The target is a helix-turn-helix transcriptional regulator from Clostridia.

Target sequence: MGDRIRETRKRLNLTQEQLAESLDISVNYISEIERSLKHPSLQVFIKLIEVLDVSADYLLRDTVSTRNLYGDKVLGRKLERLTPKQRVALEALIDTYIEYLD

Starting antibody Fv, with VH and VL each numbered sequentially: VH: QVQLQQSGPGLVKPSQTLSLTCGISGDSVSNSRYEWNWLRQSPSRGLEWLGRTYVSSIILNDYAVSMKSRITINPDTSRNQFSLQLNSVTPEDTAVYYCARIVLGRGRGGPVAFDVWGRGTLVTVSS VL: QSVLTQPPSASGTPGQRVTISCSGSSSNIGALHVNWYQQVPGKPPKLLIYYNDKRPSGVSDRFSGSKSGTSASLAISGLQSEDEADYYCEAEDGRTDEDVFGGGTKLTVL

Co-folded model of the target and the binder:
């Protein structure tokens, strides 16, 4: 994530200082995000997408699989209650259902 | 134990290309937790950062503003090394050249600093 | 010309406390963290202090760092003859995307 944020910022010829100003956050926070010391808050991440004019998918490509992108608050909380074995079982049920709909 | 092994010629003629290689043992040039850097040191200029390469699913290079027109840094994952090429050298490029690693990430404890250095290579630019 | 400004030399006697200053700008030290390196003649620099005031494993607690505004300071307490070396400060610059260094301070133990 951080490496793709830095790549995109540099492609747009923005300095860390300019990006920090656009997001109304500290230069240190931008540096920490880009160097993988911190993850951006959801609010900062949304602003990053808007300012960098880039998809969330691109920034998250190496961080989250596409099968996990529907992590809305309701479904995400339900999935957190499952053990690893239960998550595998749920995934298999979802795959079977999708094949059935085909 | 991570070690950086520098190699390359110690004498280069003016207008030619300075070319150095840094071999990595004990780690990988493609490890996304690290950035791989070139620096130099001379009595007149002190320590100067020249540029870096970072390798993950993408390759990200950064160069010092003063060097951008002449410098190339390339990772080589098959040989586990990274190179420096500096074109059109002059005697002002005479320096000890270092390769060095920056470690990224790991919360507040991650240094984001040059934690491992090569031994240095003196390069003299002279006729 | 180094981007960060250090005194070219410093000195002290064994057992004393010595400080080395590093002056930068709002785009580097003022906005981002500072690292310090020790260089014994004929050897590469060695990381001494990172992230303003943190010590890596194996560095004596006689070394300490601090930062205020656009300036940083390295302090060496209980000065020893083996502390005789060159000391460099370093920071990233958020305006140029570069790593910038001080000119170095030669510490002499009298």
């Amino acid at each position: 994530m951080g490496d793709r944020i830095r790549e995109t910022r540099k492609r747009l010829n923005l300095t860390q200082e300019q990006l920090a100003e656009s997001l109304d956050i500290s230069v240190n926070y931008i540096s920490e995000i880009e160097r993988s010391l911190k993850h951006p808050s959801l609010q900062v991440f949304i602003k990053l997408i808007e300012v960098l004019d880039v998809s969330a998918d691109y920034l998250l490509r190496d961080t989250v699989s596409t099968r996990n992108l529907y992590g809305d608050k309701v479904l995400g909380r339900k999935l957190e209650r499952l053990t690893p074995k239960q998550r595998v079982a749920l995934e298999a049920l979802i795959d079977t259902y999708i094949e059935y709909l085909d | 134990q991570v070690q950086l092994q520098q190699s390359g010629p110690g004498l280069v003629k003016p207008s030619q290309t300075l070319s150095l290689t840094c071999g990595i043992s004990g780690d990988s040039v493609s490890n996304s937790r690290y950035e791989w850097n070139w620096l130099r040191q001379s009595p007149s200029r002190g320590l100067e950062w020249l540029g870096r390469t970072y390798v993950s699913s993408i390759i990200l290079n950064d160069y010092a503003v003063s060097m951008k027109s002449r410098i190339t840094i390339n990772p080589d994952t098959s040989r586990n090394q990274f190179s420096l090429q500096l074109n059109s050298v002059t005697p002002e490029d005479t320096a000890v050249y270092y390769c060095a690693r920056i470690v990224l990430g790991r919360g507040r404890g991650g240094p984001v600093a040059f934690d491992v250095w090569g031994r240095g290579t003196l390069v003299t630019v002279s006729s | 010309q180094s981007v960060l400004t250090q005194p070219p030399s410093a000195s002290g006697t064994p057992g004393q406390r010595v400080t080395i200053s590093c002056s930068g700008s709002s785009s580097n030290i003022g906005a981002l963290h500072v690292n310090w390196y020790q260089q014994v003649p004929g050897k590469p620099p060695k990381l001494l202090i990172y992230y303003n005031d943190k010590r890596p494993s194996g560095v004596s607690d006689r070394f300490s760092g601090s930062k205020s505004g656009t300036s940083a300071s390295l302090a060496i307490s209980g000065l020893q003859s083996e502390d005789e070396a060159d000391y460099y400060c370093e920071a990233e610059d958020g305006r140029t995307d570069e790593d910038v260094f001080g000119g170095g301070t030669k510490l002499t133990v009298l």

All structures and binding outcomes here are computational predictions, and none has been measured.

## Variant 1: VH 58, VL 51 and VL 94

All told, the VH Ile58Tyr + VL Tyr51Ile + VL Gly94Ser variant is predicted to bind far more weakly than the starting design, which remains the reference. In the reference, VH Ile58 rests against target Asp3, Arg4 and Glu7, VL Tyr51 hydrogen-bonds to target Glu32, and VL Gly94 makes backbone hydrogen bonds with target Gln16 and Glu17. The variant cannot be placed reliably on the target, and the loss cannot be assigned to any one mutation.

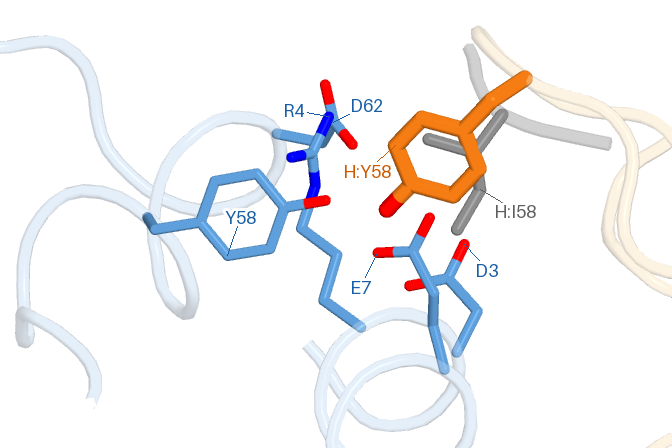
VH Ile58Tyr overlaid on the reference pose, with the old side chain gray, the new one orange, and target Asp3, Arg4, Glu7, Tyr58 and Asp62 blue. Here and below, any dashes link polar atoms that lie close in one sampled model; the description keeps to bonds found in a majority of the models.

## Variant 2: VH 105

Assuming the binder acquires VH Gly105Leu, the complex is expected to be about as stable as before. This CDR-H3 glycine forms a backbone hydrogen bond with target Arg35, whereas leucine only grazes target Leu37. VH Tyr54 also loses its hydrogen bond to target Asp3, and VL Glu92 its salt bridge to target Arg6. The contacts do not explain why these losses cost so little. The reference is unchanged.

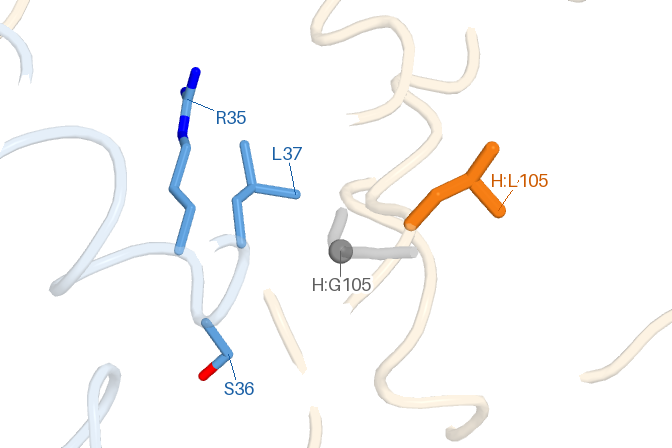
VH Gly105Leu beside target Arg35, Ser36 and Leu37.

## Variant 3: VH 108

According to the structural model, VH Arg108Glu increases binding to the target. The CDR-H3 arginine has no consistent contact, and glutamate merely brushes target Leu37, while VL Glu92 gains a hydrogen bond to target Ser31. Reversing the charge may suit a loop facing the basic stretch around target Arg35 and Lys38, though no new salt bridge appears. This variant becomes the reference.

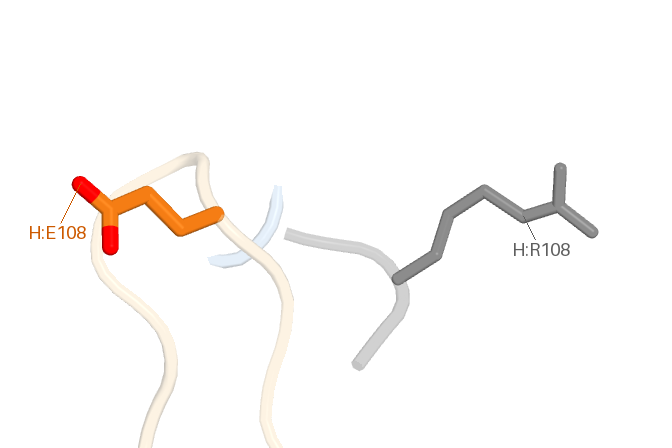
VH Arg108Glu, with the earlier binder overlaid on the new pose and no target residue near enough to draw.

## Variant 4: VL 33

All told, the VL His33Thr variant is predicted to bind more strongly. Both histidine and threonine make only glancing contact with target Asn28 from CDR-L1, and the hydrogen bond between VL Glu92 and target Ser31 disappears. These contacts leave the gain unexplained. The mutation joins VH Arg108Glu in the reference.

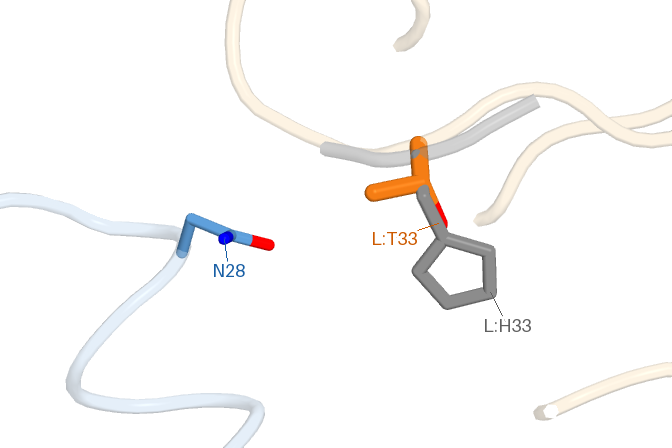
VL His33Thr beside target Asn28.

## Variant 5: VL 51

Assuming the binder acquires VL Tyr51Trp, the complex is expected to be much less stable. The CDR-L2 tyrosine hydrogen-bonds to target Glu32; with tryptophan, no dependable binding arrangement emerges. The larger ring lacks the hydroxyl and may fit poorly against this target helix. Tyrosine stays.

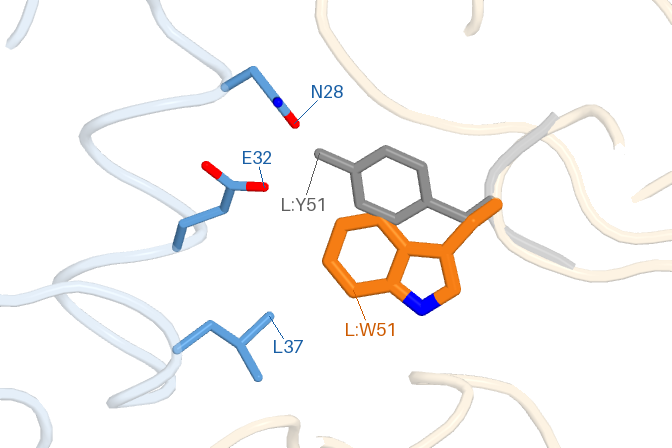
VL Tyr51Trp overlaid on the reference pose, with target Asn28, Glu32 and Leu37.

## Variant 6: VH 58

According to the structural model, VH Ile58Thr decreases binding. From CDR-H2, isoleucine covers a helical patch formed by target Asp3, Arg4 and Glu7, while the shorter threonine just reaches Glu7. Even charged residues offer aliphatic carbon to pack against, and losing that coverage plausibly outweighs the links VL Glu92 regains with target Arg6 and Ser31. The reference keeps isoleucine.

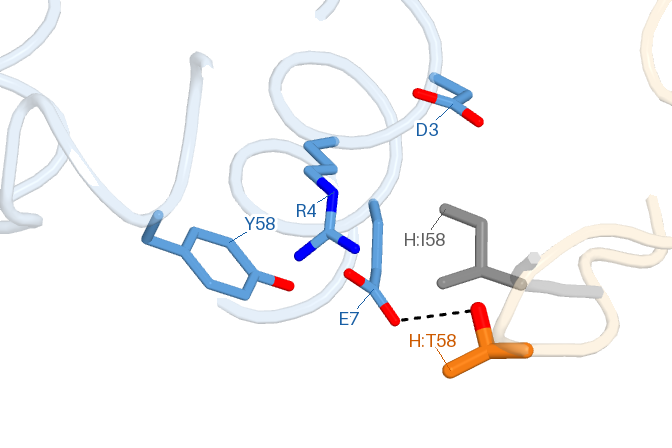
VH Ile58Thr with target Asp3, Arg4, Glu7 and Tyr58.

## Variant 7: VL 95

All told, the VL Arg95Pro variant is predicted to bind far more weakly. The CDR-L3 arginine lies along target Glu17 and forms a salt bridge with it, whereas the variant has no trustworthy placement. Proline removes the positive charge and restricts the backbone, which could also disturb the hydrogen bonds of neighbouring VL Gly94. The mutation is dropped.

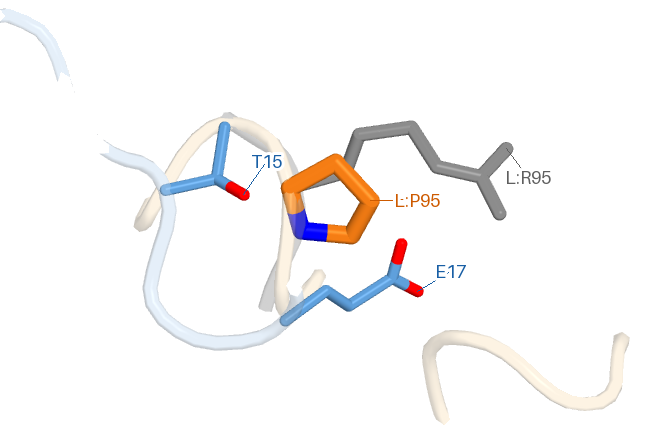
VL Arg95Pro overlaid on the reference pose, with target Thr15 and Glu17.

## Variant 8: VH 60

Assuming the binder acquires VH Leu60Tyr, the modelled complex is about as stable as before. This CDR-H2 leucine sits against target Asp3, Arg6 and Glu7, and tyrosine keeps only Asp3 and Arg6. Meanwhile, VH Gly105, Arg106 and Gly109 gain backbone hydrogen bonds with target Arg35, Ser36 and Leu37, respectively. The gains and the loss may cancel. Leucine is retained.

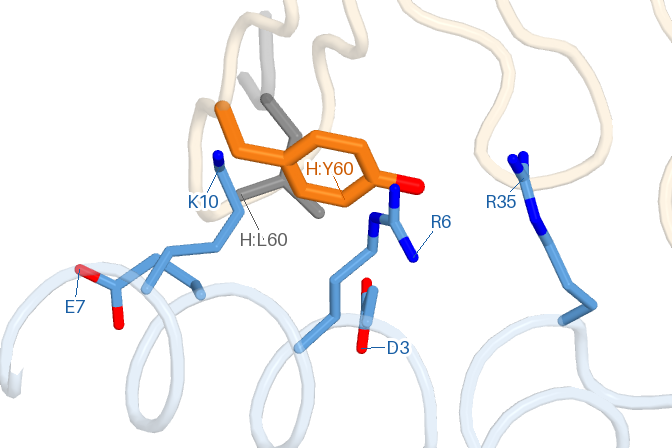
VH Leu60Tyr with target Asp3, Arg6, Glu7, Lys10 and Arg35.

## Variant 9: VL 94

According to the structural model, VL Gly94Arg sharply decreases binding. Glycine brings the CDR-L3 backbone close enough to hydrogen-bond with the backbone of target Gln16 and Glu17. The variant's position on the target is uncertain, but a likely explanation is that this close approach leaves little room for a side chain, even one whose charge complements Glu17. Glycine stays.

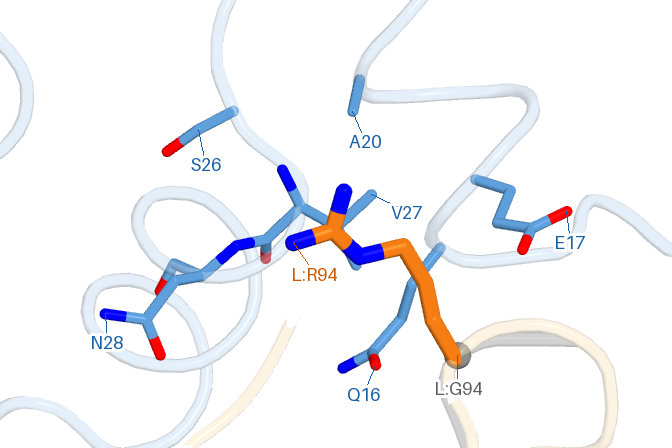
VL Gly94Arg overlaid on the reference pose, with target residues including Gln16, Glu17, Val27 and Asn28.

## Variant 10: VL 31

All told, the VL Ala31Tyr variant is predicted to bind much more weakly. The alanine in CDR-L1 makes a compact hydrophobic contact with target Val27. Tyrosine yields no convincing bound structure, perhaps because a space suited to a methyl group cannot take an aromatic ring. The reference keeps alanine.

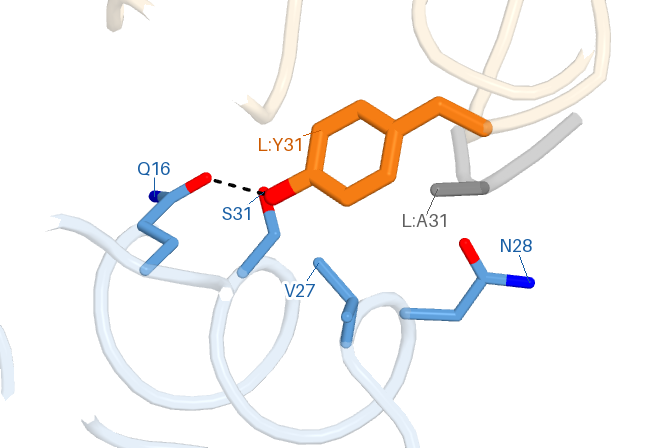
VL Ala31Tyr with target Gln16, Val27, Asn28 and Ser31.

## Variant 11: VH 105, 110 and 111

Assuming the binder acquires VH Gly105Leu + Gly110Asn + Pro111Ala, the complex is expected to be more stable. In the reference, CDR-H3 positions 110 and 111 have no lasting contact. VH Asn110 now hydrogen-bonds to target Glu32 and nestles against both Glu32 and Leu37. VH Ala111 skims target Leu37, as position 105 does before and after. VH Arg106 also settles against Leu37 and hydrogen-bonds to the backbone of target Ser36, while VL Tyr51 loses its bond to target Glu32.

An amide is a natural donor to a carboxylate, and VH Gly105Leu alone makes little difference in an earlier background, so Asn110 is a plausible contributor. No variant isolates it, however, and removing the proline may also reshape the loop. All three mutations enter the reference.

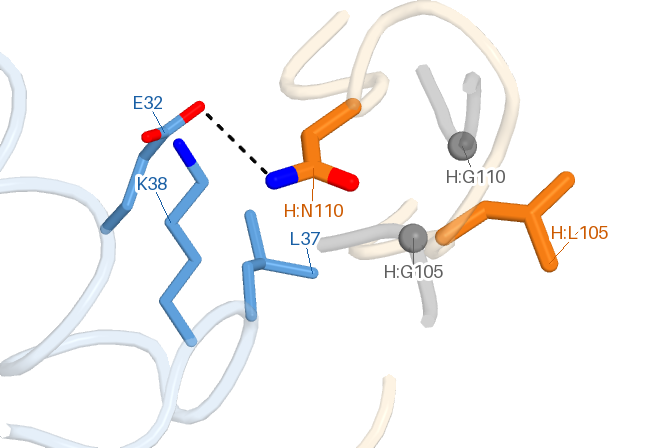
VH Gly110Asn and Gly105Leu with target Glu32, Leu37 and Lys38, the earlier binder overlaid on the new pose.

## Variant 12: VH 54, 58 and 110

According to the structural model, VH Tyr54Leu + Ile58Val + Asn110Val greatly decreases binding. VH Leu54 gives up the tyrosine's faint contact with target Asp3, and VH Val58 keeps target Asp3 and Glu7 but loses Arg4. VH Val110 has no side-chain donor and no longer engages target Glu32 or Leu37. VH Ser57 gains a hydrogen bond to target Asp3, but VL Arg95 loses its packing against target Glu17 and VL Asp97 its salt bridge to target Arg6. Any of the mutations could contribute, and none is carried forward.

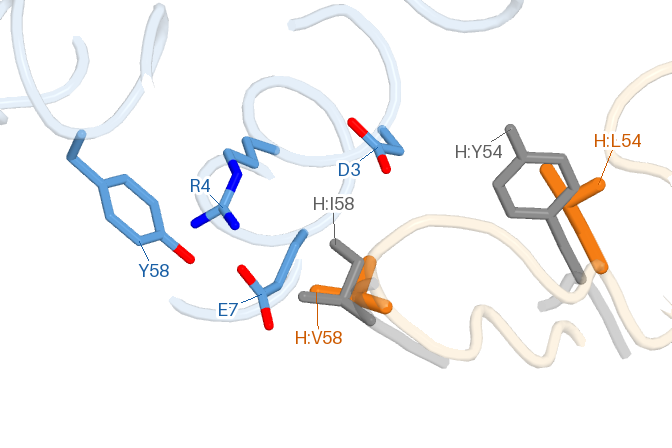
VH Ile58Val and Tyr54Leu with target Asp3, Arg4, Glu7 and Tyr58.

## Variant 13: VL 32

All told, the VL Leu32Trp variant is predicted to bind far more weakly. Leucine fits against target Val27 and Asn28, while the tryptophan variant cannot be positioned with any assurance. As at VL 31, the result suggests that CDR-L1 lies too close to this helix to accept a bulky ring. Leucine stays.

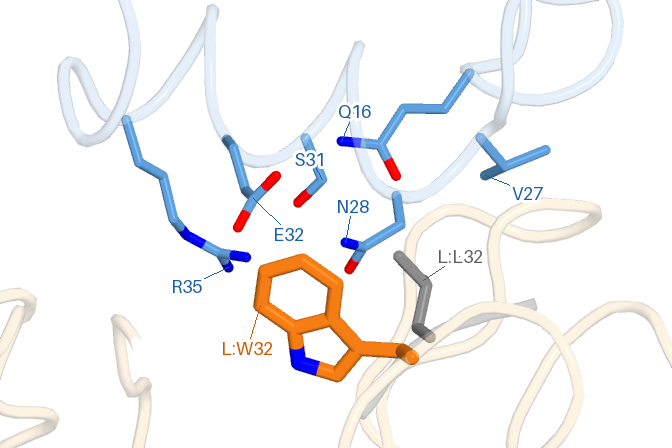
VL Leu32Trp with target residues including Val27, Asn28, Ser31 and Glu32.

## Variant 14: VH 54

Assuming the binder acquires VH Tyr54Phe, the predicted stability of the complex is essentially unchanged. In the current reference this CDR-H2 tyrosine has only marginal contact with target Asp3, and phenylalanine leans against it more fully. The hydroxyl therefore seems dispensable, and the added packing brings no clear benefit. Tyrosine is retained.

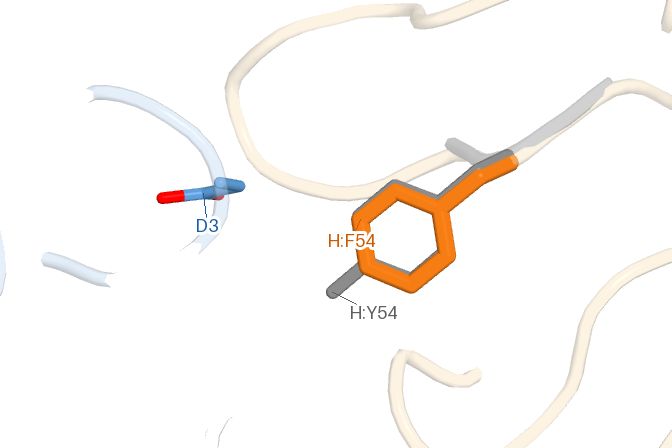
VH Tyr54Phe beside target Asp3.

## Variant 15: VH 58

According to the structural model, VH Ile58Asn leaves binding about the same. Asparagine trades the packing against target Asp3, Arg4 and Glu7 for a hydrogen bond to Glu7. VH Ser56 and the backbone of VH Ser57 now engage target Asp3, but Ser57 loses its hydrogen bonds to target Arg4 and Asp62, and VH Arg52 comes near the like-charged target Arg6. The new polar contacts may repay the lost packing in a way that threonine, with no bond to Glu7, does not. The reference keeps isoleucine.

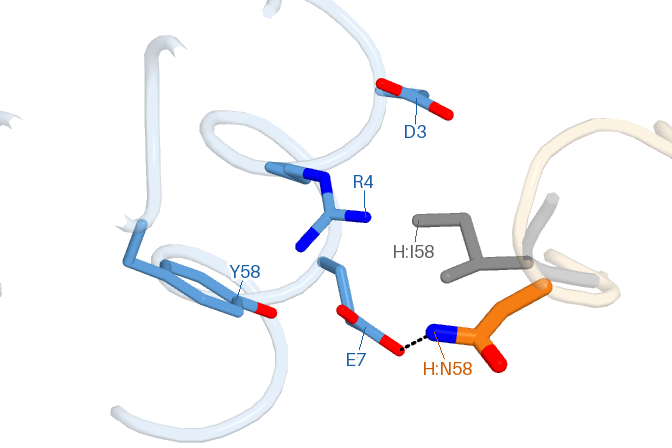
VH Ile58Asn with target Asp3, Arg4, Glu7 and Tyr58.

## Variant 16: VH 104

All told, the VH Leu104Gln variant is predicted to bind more weakly. The CDR-H3 leucine lies against target Arg35, whereas glutamine hydrogen-bonds to that residue's backbone and packs against target Leu37 instead. VH Glu35 gains packing with target Arg35, but VH Asn110 loses its hydrogen bond to target Glu32. The new contacts apparently do not make up for those displaced, and leucine stays.

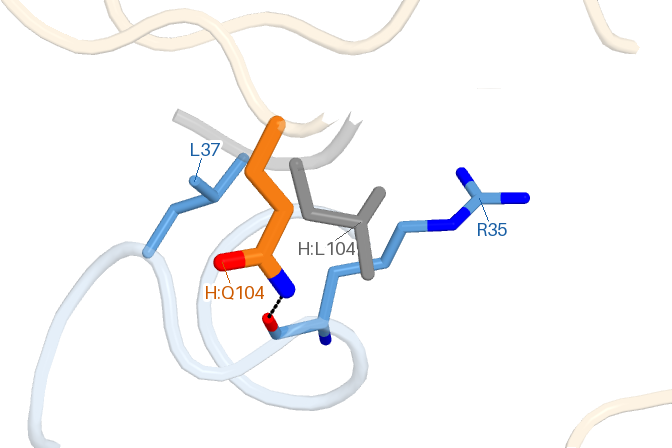
VH Leu104Gln with target Arg35 and Leu37.

## The resulting design and the target's preferences

The best design overall is variant 11, carrying VH Gly105Leu + Arg108Glu + Gly110Asn + Pro111Ala and VL His33Thr. It is predicted to bind far more strongly than the starting design, through a confidently modelled interface.

Final sequence: VH: QVQLQQSGPGLVKPSQTLSLTCGISGDSVSNSRYEWNWLRQSPSRGLEWLGRTYVSSIILNDYAVSMKSRITINPDTSRNQFSLQLNSVTPEDTAVYYCARIVLLRGEGNAVAFDVWGRGTLVTVSS VL: QSVLTQPPSASGTPGQRVTISCSGSSSNIGALTVNWYQQVPGKPPKLLIYYNDKRPSGVSDRFSGSKSGTSASLAISGLQSEDEADYYCEAEDGRTDEDVFGGGTKLTVL

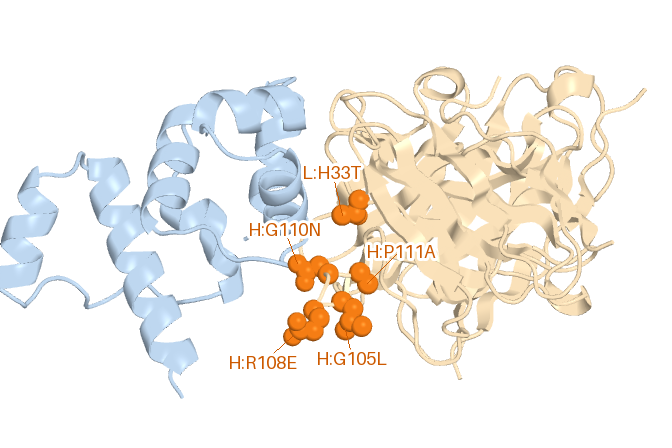
The whole final complex, with the target pale blue, the binder pale orange and side chains that differ from the start as orange spheres.

On VL, the predictions favor a close fit: small Ala31 and aliphatic Leu32 against target Val27, Gly94 against the backbone of target Gln16 and Glu17, and positive Arg95 beside Glu17. They also prefer threonine to histidine at VL 33, for reasons the contacts do not reveal.

Along the target's N-terminal helix, they favor a VH 58 side chain that either packs broadly, like isoleucine, or hydrogen-bonds to target Glu7, like asparagine. VH 54 tolerates phenylalanine and VH 60 tyrosine. Acidic residues meet the target's basic ones: VH Glu35 and VL Glu92 pair with target Arg35, VH Asp62 with target Arg6 and Lys10, and VL Asp97 with target Arg6 and Arg9. These look worth preserving, although no variant mutates them.

Most of the retained mutations lie in CDR-H3, facing the target from Glu32 to His39. Here the predictions favor nonpolar VH Leu104 on target Arg35, glutamate over arginine at VH 108, and the combination of VH Leu105, Asn110 and Ala111, which offers an amide to target Glu32. They argue against bulky side chains at VL 31, 32 and 94, tryptophan at VL 51, proline at VL 95, threonine at VH 58 and glutamine at VH 104.